The target is the fused toxin protein of Sistrurus catenatus edwardsii.

Target sequence: QDPPRFCSLPAETGECRGRIPRFYYNSASKQCEQFFYSGCGGNANNFETKDQCHYTCVEKPGVCPPRPQQQGQEGKNCENDWKCPGQQKCCRYRGKTECKDAVFEKFASTTRTPTSIGSTPVGSSVPT

Starting nanobody, numbered sequentially along the chain: QVQLVESGGGLVQAGGSLRLSCAASGSTFVINVMGWYRQAPGKQRELVAAIDDSGSTDYADSVKGRFTISRGNAKNTVYLQMNSLSVEDTAVYYCAAGVIIYDPDGPYRPRYFYWGQGTQVTVSS

In silico complex, binder last:
């Protein structure tokens, strides 16, 4: 899968004195790996949990739905999950690809609306 | 490093329109969400509008139907078209840029790393 381009940034410790466990996407191994972050500086390839890193850089959460019963479903042609809006995944059906809402395992899951992107930043400085 | 430069602010009469622009430069390939926030005197900064690389948008309830966020052709510039302005829209408007984080159990959320210096919008009666 082709991750978002910021996932290709190197892990940057920064120049503070902290030693905070964080995760980054390693494009050579195509896996999320731990590094120690100093607490300041760095770049966007820096996640608090391995799951955040995985579902941001490796793949979107959930699985592709079963093959549709009817061919009339609207979908966006795509090369990978990152070409699909919000939480949609790039799914392959009969040699074609399209963006579909993800399906979670047998247990019911709360589906989040993919259009809610204006939340107050978490962990970011705000100009004063 | 990404730098954001806002333009288009100014003084406008109530009922008028303004178009804000934010140009991103530098390592812009690292960002996949851009947006506008505003802060009025004595108030907390609030979301106005945001747009991601897929074209998905989100708006504050107070501006829906009046403001429109869009991207330029090169995707390094975002615009905020502000119509039907009122005195309550008076604020410093900040451009922001960052990345989308996908939590498996939490909300889909932007993380903003870069902020512009702000541009003043003043709406007079």
């Amino acid at each position: 899968q082709d991750p978002p381009r910021f996932c290709s940034l190197p892990a940057e410790t920064g120049e503070c004195r902290g030693r905070i466990p964080r995760f980054y996407y390693n494009s050579a191994s195509k896996q999320c790996e731990q590094f120690f972050y100093s607490g300041c500086g760095g770049n966007a390839n820096n996640f608090e949990t391995k799951d955040q890193c995985h579902y941001t850089c490796v793949e979107k959460p959930g699985v592709c739905p079963p093959r549709p019963q009817q061919q009339g479903q609207e979908g966006k042609n795509c090369e990978n999950d990152w070409k699909c809006p919000g939480q949609q995944k790039c799914c392959r059906y009969r040699g074609k690809t399209e963006c579909k809402d993800a399906v979670f395992e047998k247990f019911a899951s709360t589906t989040r609306t993919p259009t809610s992107i204006g939340s107050t930043p978490v962990g970011s400085s705000v100009p004063t | 490093q990404v730098q954001l430069v806002e333009s288009g602010g100014g003084l406008v009469q109530a009922g008028g329109s303004l178009r804000l622009s934010c140009a991103a430069s530098g390592s812009t390939f690292v960002i996949n969400v851009m947006g506008w926030y505003r802060q009025a005197p004595g108030k907390q900064r609030e979301l106005v509008a945001a747009i991601d690389d897929s074209g998905s948008t989100d708006y504050a309830d107070s501006v829906k139907g009046r403001f429109t966020i869009s991207r330029g052709n090169a995707k390094n510039t975002v615009y905020l078209q502000m119509n039907s302005l009122s005195v309550e829209d008076t604020a410093v408007y900040y451009c922001a840029a960052g990345v989308i984080i996908y939590d498996p159990d939490g909300p889909y959320r932007p993380r903003y790393f870069y902020w512009g210096q702000g541009t003043q919008v003043t709406v007079s009666s």

All structures and binding outcomes here are computed predictions, and none comes from an experiment.

## Variant 1: Asn32 and Gly106

Changing the binder's Asn32 to Lys in CDR1 and Gly106 to Leu in CDR3 leaves the prediction as poor as at the start. The pair adds a positive charge and a hydrophobic side chain, but neither design can be placed reliably on the target, so there are no contacts to compare.

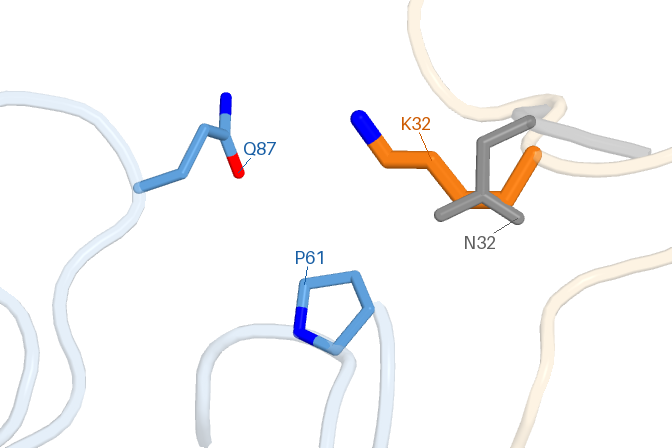
Asn32 to Lys near target Pro61 and Gln87, with the old binder laid onto the new pose, the old side chain gray, the new one orange and target residues blue. Here and below, any dashes link polar atoms that lie close in one sampled model; the description keeps to bonds found in a majority of the models.

## Variant 2: Gly106

Gly106 to Leu alone also fares as poorly as the start in the calculation. Leucine allows less backbone freedom than glycine, yet the binding geometry remains uncertain.

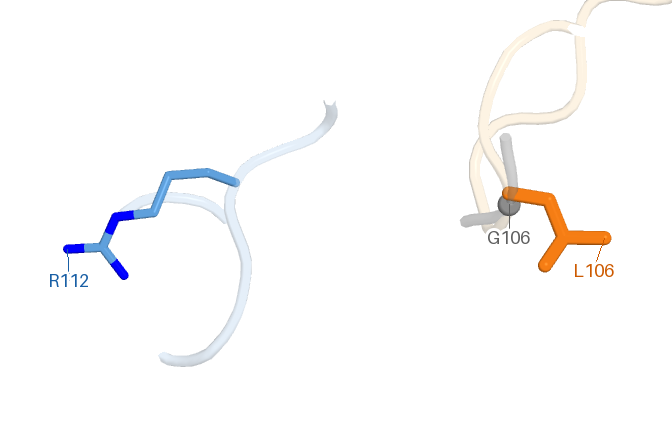
Gly106 to Leu, shown with target Arg112.

## Variant 3: Val99

With Val99 to Trp in CDR3, predicted affinity is no better. A large aromatic ring offers much more surface to bury, but no dependable binding mode emerges.

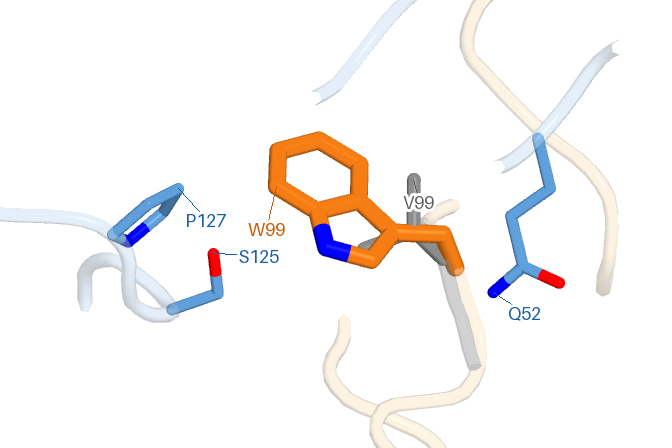
Val99 to Trp with target Gln52, Ser125 and Pro127, the old binder overlaid on the new pose.

## Variant 4: Ser54

Ser54 to Gln in CDR2 makes no difference to the prediction. The longer polar side chain leaves the nanobody's placement unresolved, and the start remains the running best.

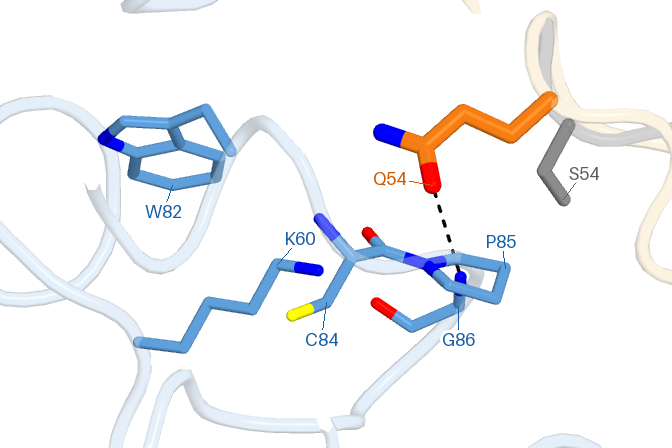
Ser54 to Gln, with target Lys60, Trp82 and Cys84 through Gly86.

## Variant 5: Gly106

Gly106 to Thr is favored by the calculation and enters the running best. Thr106 has no consistent partner on the target, so contacts do not explain the gain. Threonine branches at its beta carbon and may bias CDR3 toward a useful shape. Simply removing glycine seems insufficient, since leucine does not help.

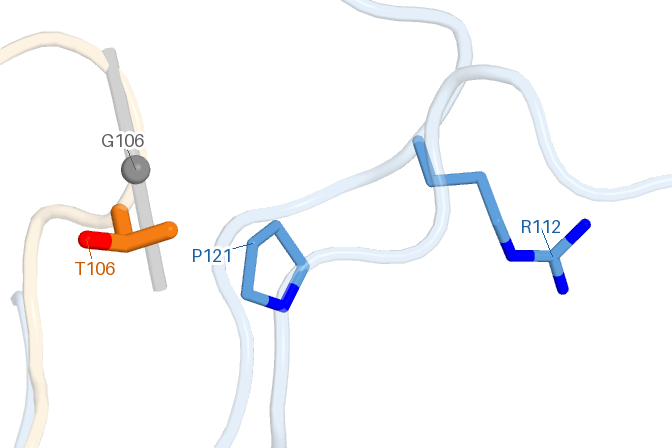
Gly106 to Thr, with target Arg112 and Pro121.

## Variant 6: Tyr108

Tyr108 to Arg in CDR3 comes out about level with the running best and is not kept. The tyrosine lies against target Gly86, Gln87, Ser116 and Ile117. In a shifted pose, arginine still touches Ile117 and uses its backbone to hydrogen bond with Ser116 and Ile117.

Binder Tyr37 also gains hydrogen bonds to the backbone of target Gly118 and Thr120, while binder Ile101 leaves target Gln52. The gains and losses may roughly cancel.

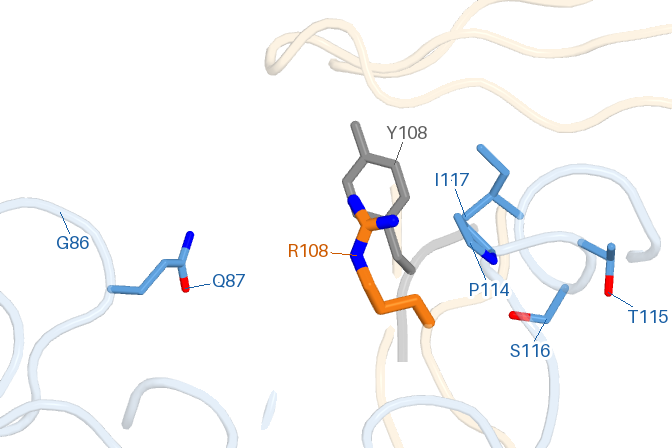
Tyr108 to Arg, with target Gly86, Gln87 and Pro114 through Ile117.

## Variant 7: Pro110

Predicted affinity hardly moves with Pro110 to Trp in CDR3, so proline stays. Proline rests on target Ile117 and Gly118, whereas tryptophan meets Arg112 and Pro114 and hydrogen bonds to Thr115 through its backbone. The pose shifts, and binder Ile101 again loses target Gln52. The bigger residue appears to exchange one patch for another of similar value.

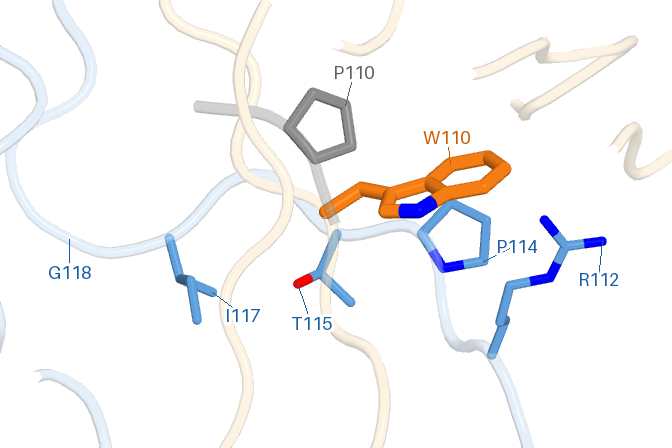
Pro110 to Trp, with target Arg112, Pro114, Thr115, Ile117 and Gly118.

## Variant 8: Ile100

Ile100 to Leu in CDR3 increases predicted affinity greatly and joins Thr106 in the running best. The residue's own contacts do not explain this: isoleucine only grazes target Phe6, Thr56 and Ile117, and leucine just brushes Phe6 and Thr56.

The nanobody does move, however. Its Tyr108 gains a hydrogen bond to the backbone of target Tyr55, while its Asp103 leaves target Gln52 and its Pro104 leaves target Asp51 and Tyr55. Leucine is the same size as isoleucine but branches farther from the backbone, which may let the loop settle differently.

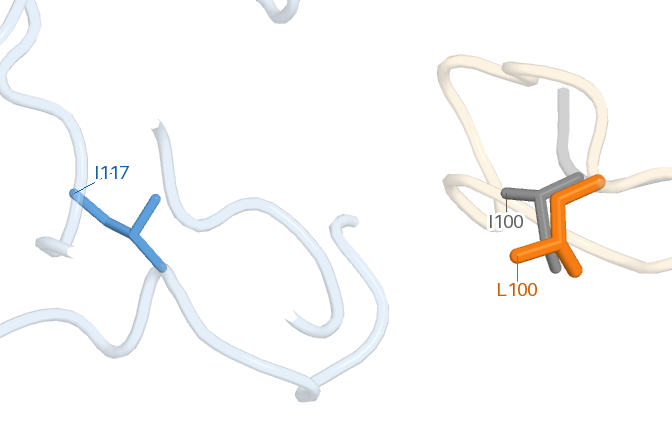
Ile100 to Leu, shown with target Ile117.

## Variant 9: Tyr108

Tyr108 to Ala is disfavored by the calculation. In the running best, the tyrosine hydrogen bonds to the backbone of target Tyr55 and leans on Lys60. Alanine loses both interactions and makes a main-chain hydrogen bond with target Ile117. The shifted pose adds contacts, including binder Phe29 on target Leu9, but these apparently cannot make up for the ring and its hydroxyl.

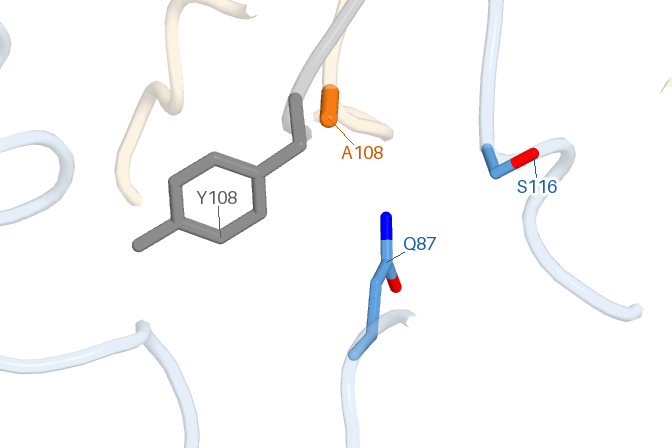
Tyr108 to Ala with target Gln87 and Ser116, the old binder overlaid on the new pose.

## Variant 10: Tyr108

Tyr108 to Ser comes out far behind in the prediction. The contacts with target Tyr55 and Lys60 give way to a hydrogen bond from the serine's backbone to Gln87, and binder Tyr102 moves against target Lys60 and Gln87. Keeping a hydroxyl is not enough, probably because serine lacks tyrosine's reach and packing surface.

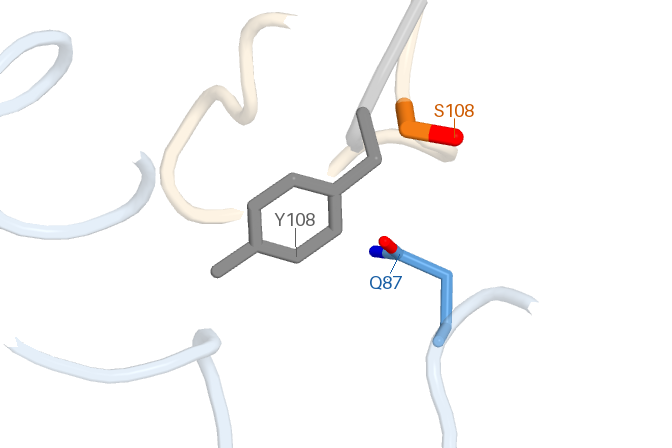
Tyr108 to Ser with target Gln87, the old binder superposed on the new pose.

## Variant 11: Ser54 and Tyr108

When Ser54 to Asp is combined with Tyr108 to Gly, predicted affinity decreases. Ser54 sits against target Pro85, while Asp54 only skims Gly86. Gly108 gives up target Tyr55 and Lys60 and finds no lasting substitute. Losing the tyrosine is the likely cause, given the alanine and serine results, but the aspartate's effect cannot be separated.

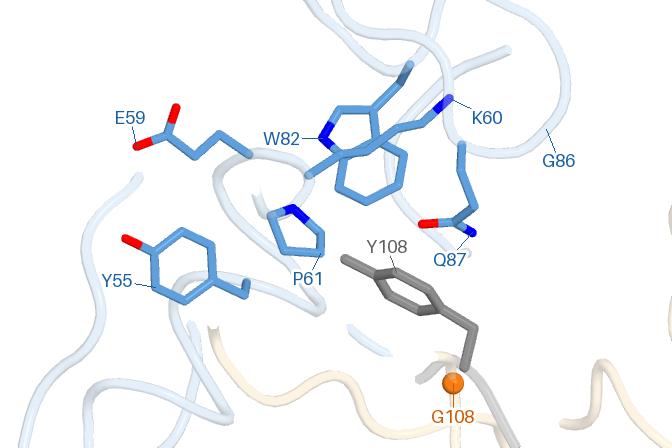
Tyr108 to Gly, with target residues including Tyr55, Lys60, Pro61 and Gln87.

## Variant 12: Val99

The calculation is essentially indifferent to Val99 to Met, and valine is retained. Both side chains nestle against target Phe6 and Ala44, suggesting that this nonpolar patch accepts either. Elsewhere, binder Asp53 gains a salt bridge with target Lys83 and CDR1 adds some packing, while binder Arg111 loses its hydrogen bond to the backbone of target Asn46.

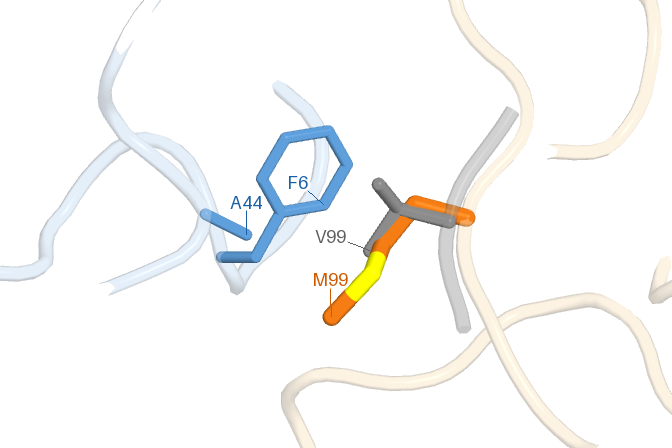
Val99 to Met, with target Phe6 and Ala44.

## Variant 13: Val30 and Tyr108

Val30 to Ile in CDR1, together with Tyr108 to Ser, is strongly disfavored by the calculation. Ile30 keeps valine's contact with target Leu9 and also reaches Phe6. Ser108 trades target Tyr55 and Lys60 for hydrogen bonds to the backbone of Pro114 and Ser116, and binder Tyr102 slips off target Pro61. Serine alone causes a large drop too, so it probably dominates here.

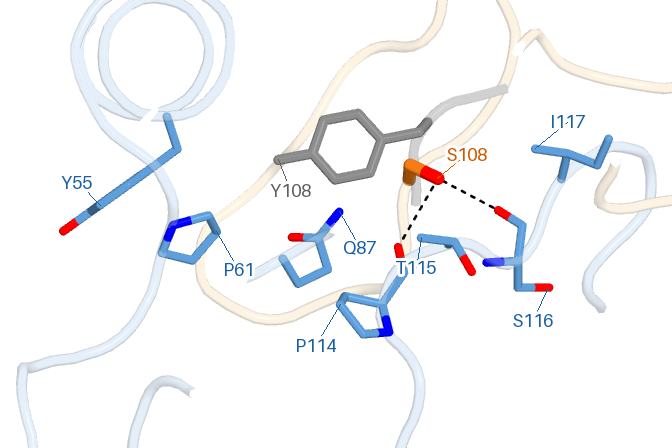
Tyr108 to Ser, with target Tyr55, Pro61, Gln87 and Pro114 through Ile117.

## Variant 14: Asn32 and Pro104

Pairing Asn32 to Leu with Pro104 to Arg leaves predicted affinity about the same, and neither is carried forward. Asn32 lightly touches target Pro4 and Phe6, whereas leucine settles against the Phe6 ring. Pro104 has no stable contact in the running best, while arginine forms a salt bridge with target Asp51 and lies against Tyr55. Both look chemically well matched, but the nanobody adopts a different pose, so these are not simple additions to the old interface.

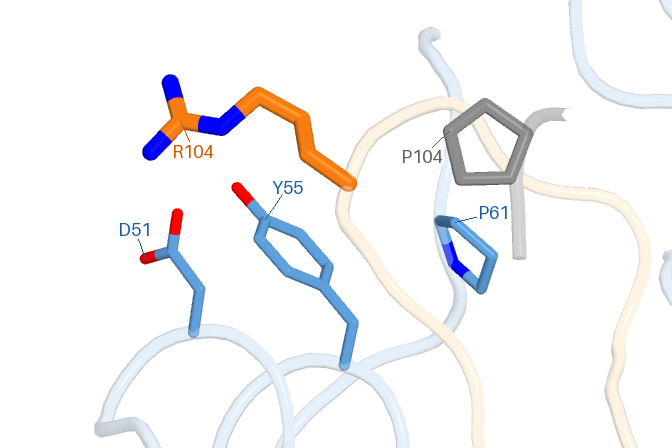
Pro104 to Arg with target Asp51, Tyr55 and Pro61, the old binder overlaid on the new pose.

## Variant 15: Val30 and Pro107

Val30 to Ile with Pro107 to Gly comes out ahead in the prediction, and both enter the running best. Ile30 covers target Leu9 as valine does. In CDR3, Gly107 gives up proline's contact with target Gln87 and has no regular partner.

As the pose adjusts, binder Asp52 meets target Ile117, binder Tyr102 reaches target Pro114, and binder Asp103 hydrogen bonds to target Gln52. Binder Tyr108 loses its bond to target Tyr55, so that particular bond seems dispensable. Glycine may free the loop to make these adjustments, but neither replacement is tested alone.

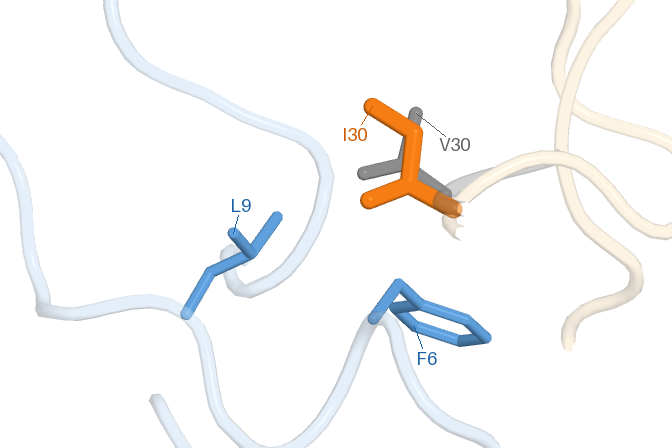
Val30 to Ile with target Phe6 and Leu9, the old binder superposed on the new pose.

## Variant 16: Asp52

Asp52 to Val in CDR2 decreases predicted affinity sharply. Aspartate hydrogen bonds to target Ser116 and rests against Ile117. Valine preserves the packing, but its side chain cannot form the bond. The nanobody shifts, gaining framework contacts while its Phe29, Tyr102 and Asp103 lose their packing against target Arg5, Pro114 and Gln52, respectively. The polar contact plausibly helps hold the wider interface in register.

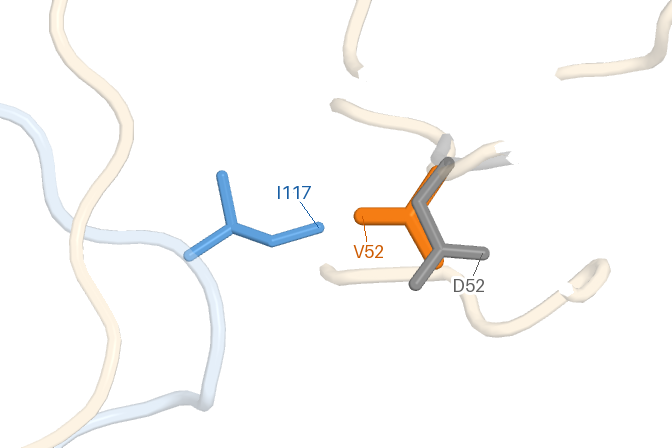
Asp52 to Val with target Ile117, the old binder overlaid on the new pose.

## What the predictions favor

The best design overall is variant 15, which carries Val30 to Ile, Ile100 to Leu, Gly106 to Thr and Pro107 to Gly. It comes out far ahead of the start in the prediction, and its interface is modelled with moderate confidence.

Final sequence: QVQLVESGGGLVQAGGSLRLSCAASGSTFIINVMGWYRQAPGKQRELVAAIDDSGSTDYADSVKGRFTISRGNAKNTVYLQMNSLSVEDTAVYYCAAGVLIYDPDTGYRPRYFYWGQGTQVTVSS

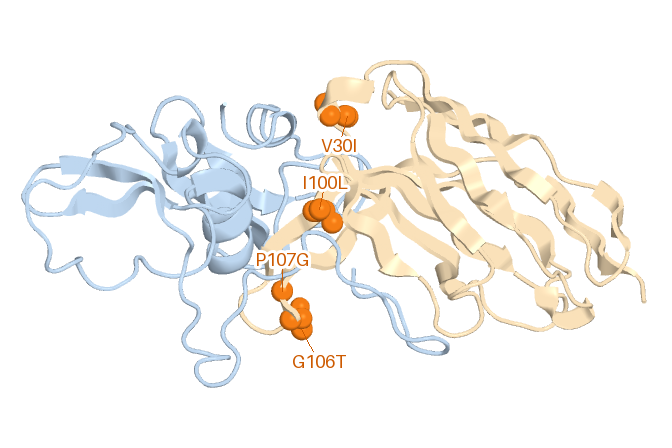
The whole final complex, with the target pale blue, the binder pale orange and side chains that differ from the start as orange spheres.

CDR3 carries most of the modelled interface. Nonpolar side chains suit the surface around target Phe6: binder Val99 covers Phe6 and Ala44, binder Ile101 meets Phe6, Phe47 and Gln52, and binder Ile30 in CDR1 covers Leu9. Binder Tyr102, Asp103 and Pro104 line the target helix that bears Asp51, Gln52, Tyr55 and Thr56, although positions 101 to 103 are never varied.

At the target loop around Ser116, the predictions favor hydrogen bonding combined with packing. Binder Asp52 and Ser56 both bond to Ser116, while binder Tyr108 spans target Pro61, Gln87, Thr115 and Ser116. Position 108 appears to need a large side chain with a polar end, since arginine holds level in an earlier background.

Within CDR3, the calculation also prefers Leu100, Thr106 and, together with Ile30, Gly107, probably for their effect on loop shape. It argues against small residues at 108 and against exchanging Asp52 for nonpolar valine, and it shows no benefit from extra bulk at 99 or 110.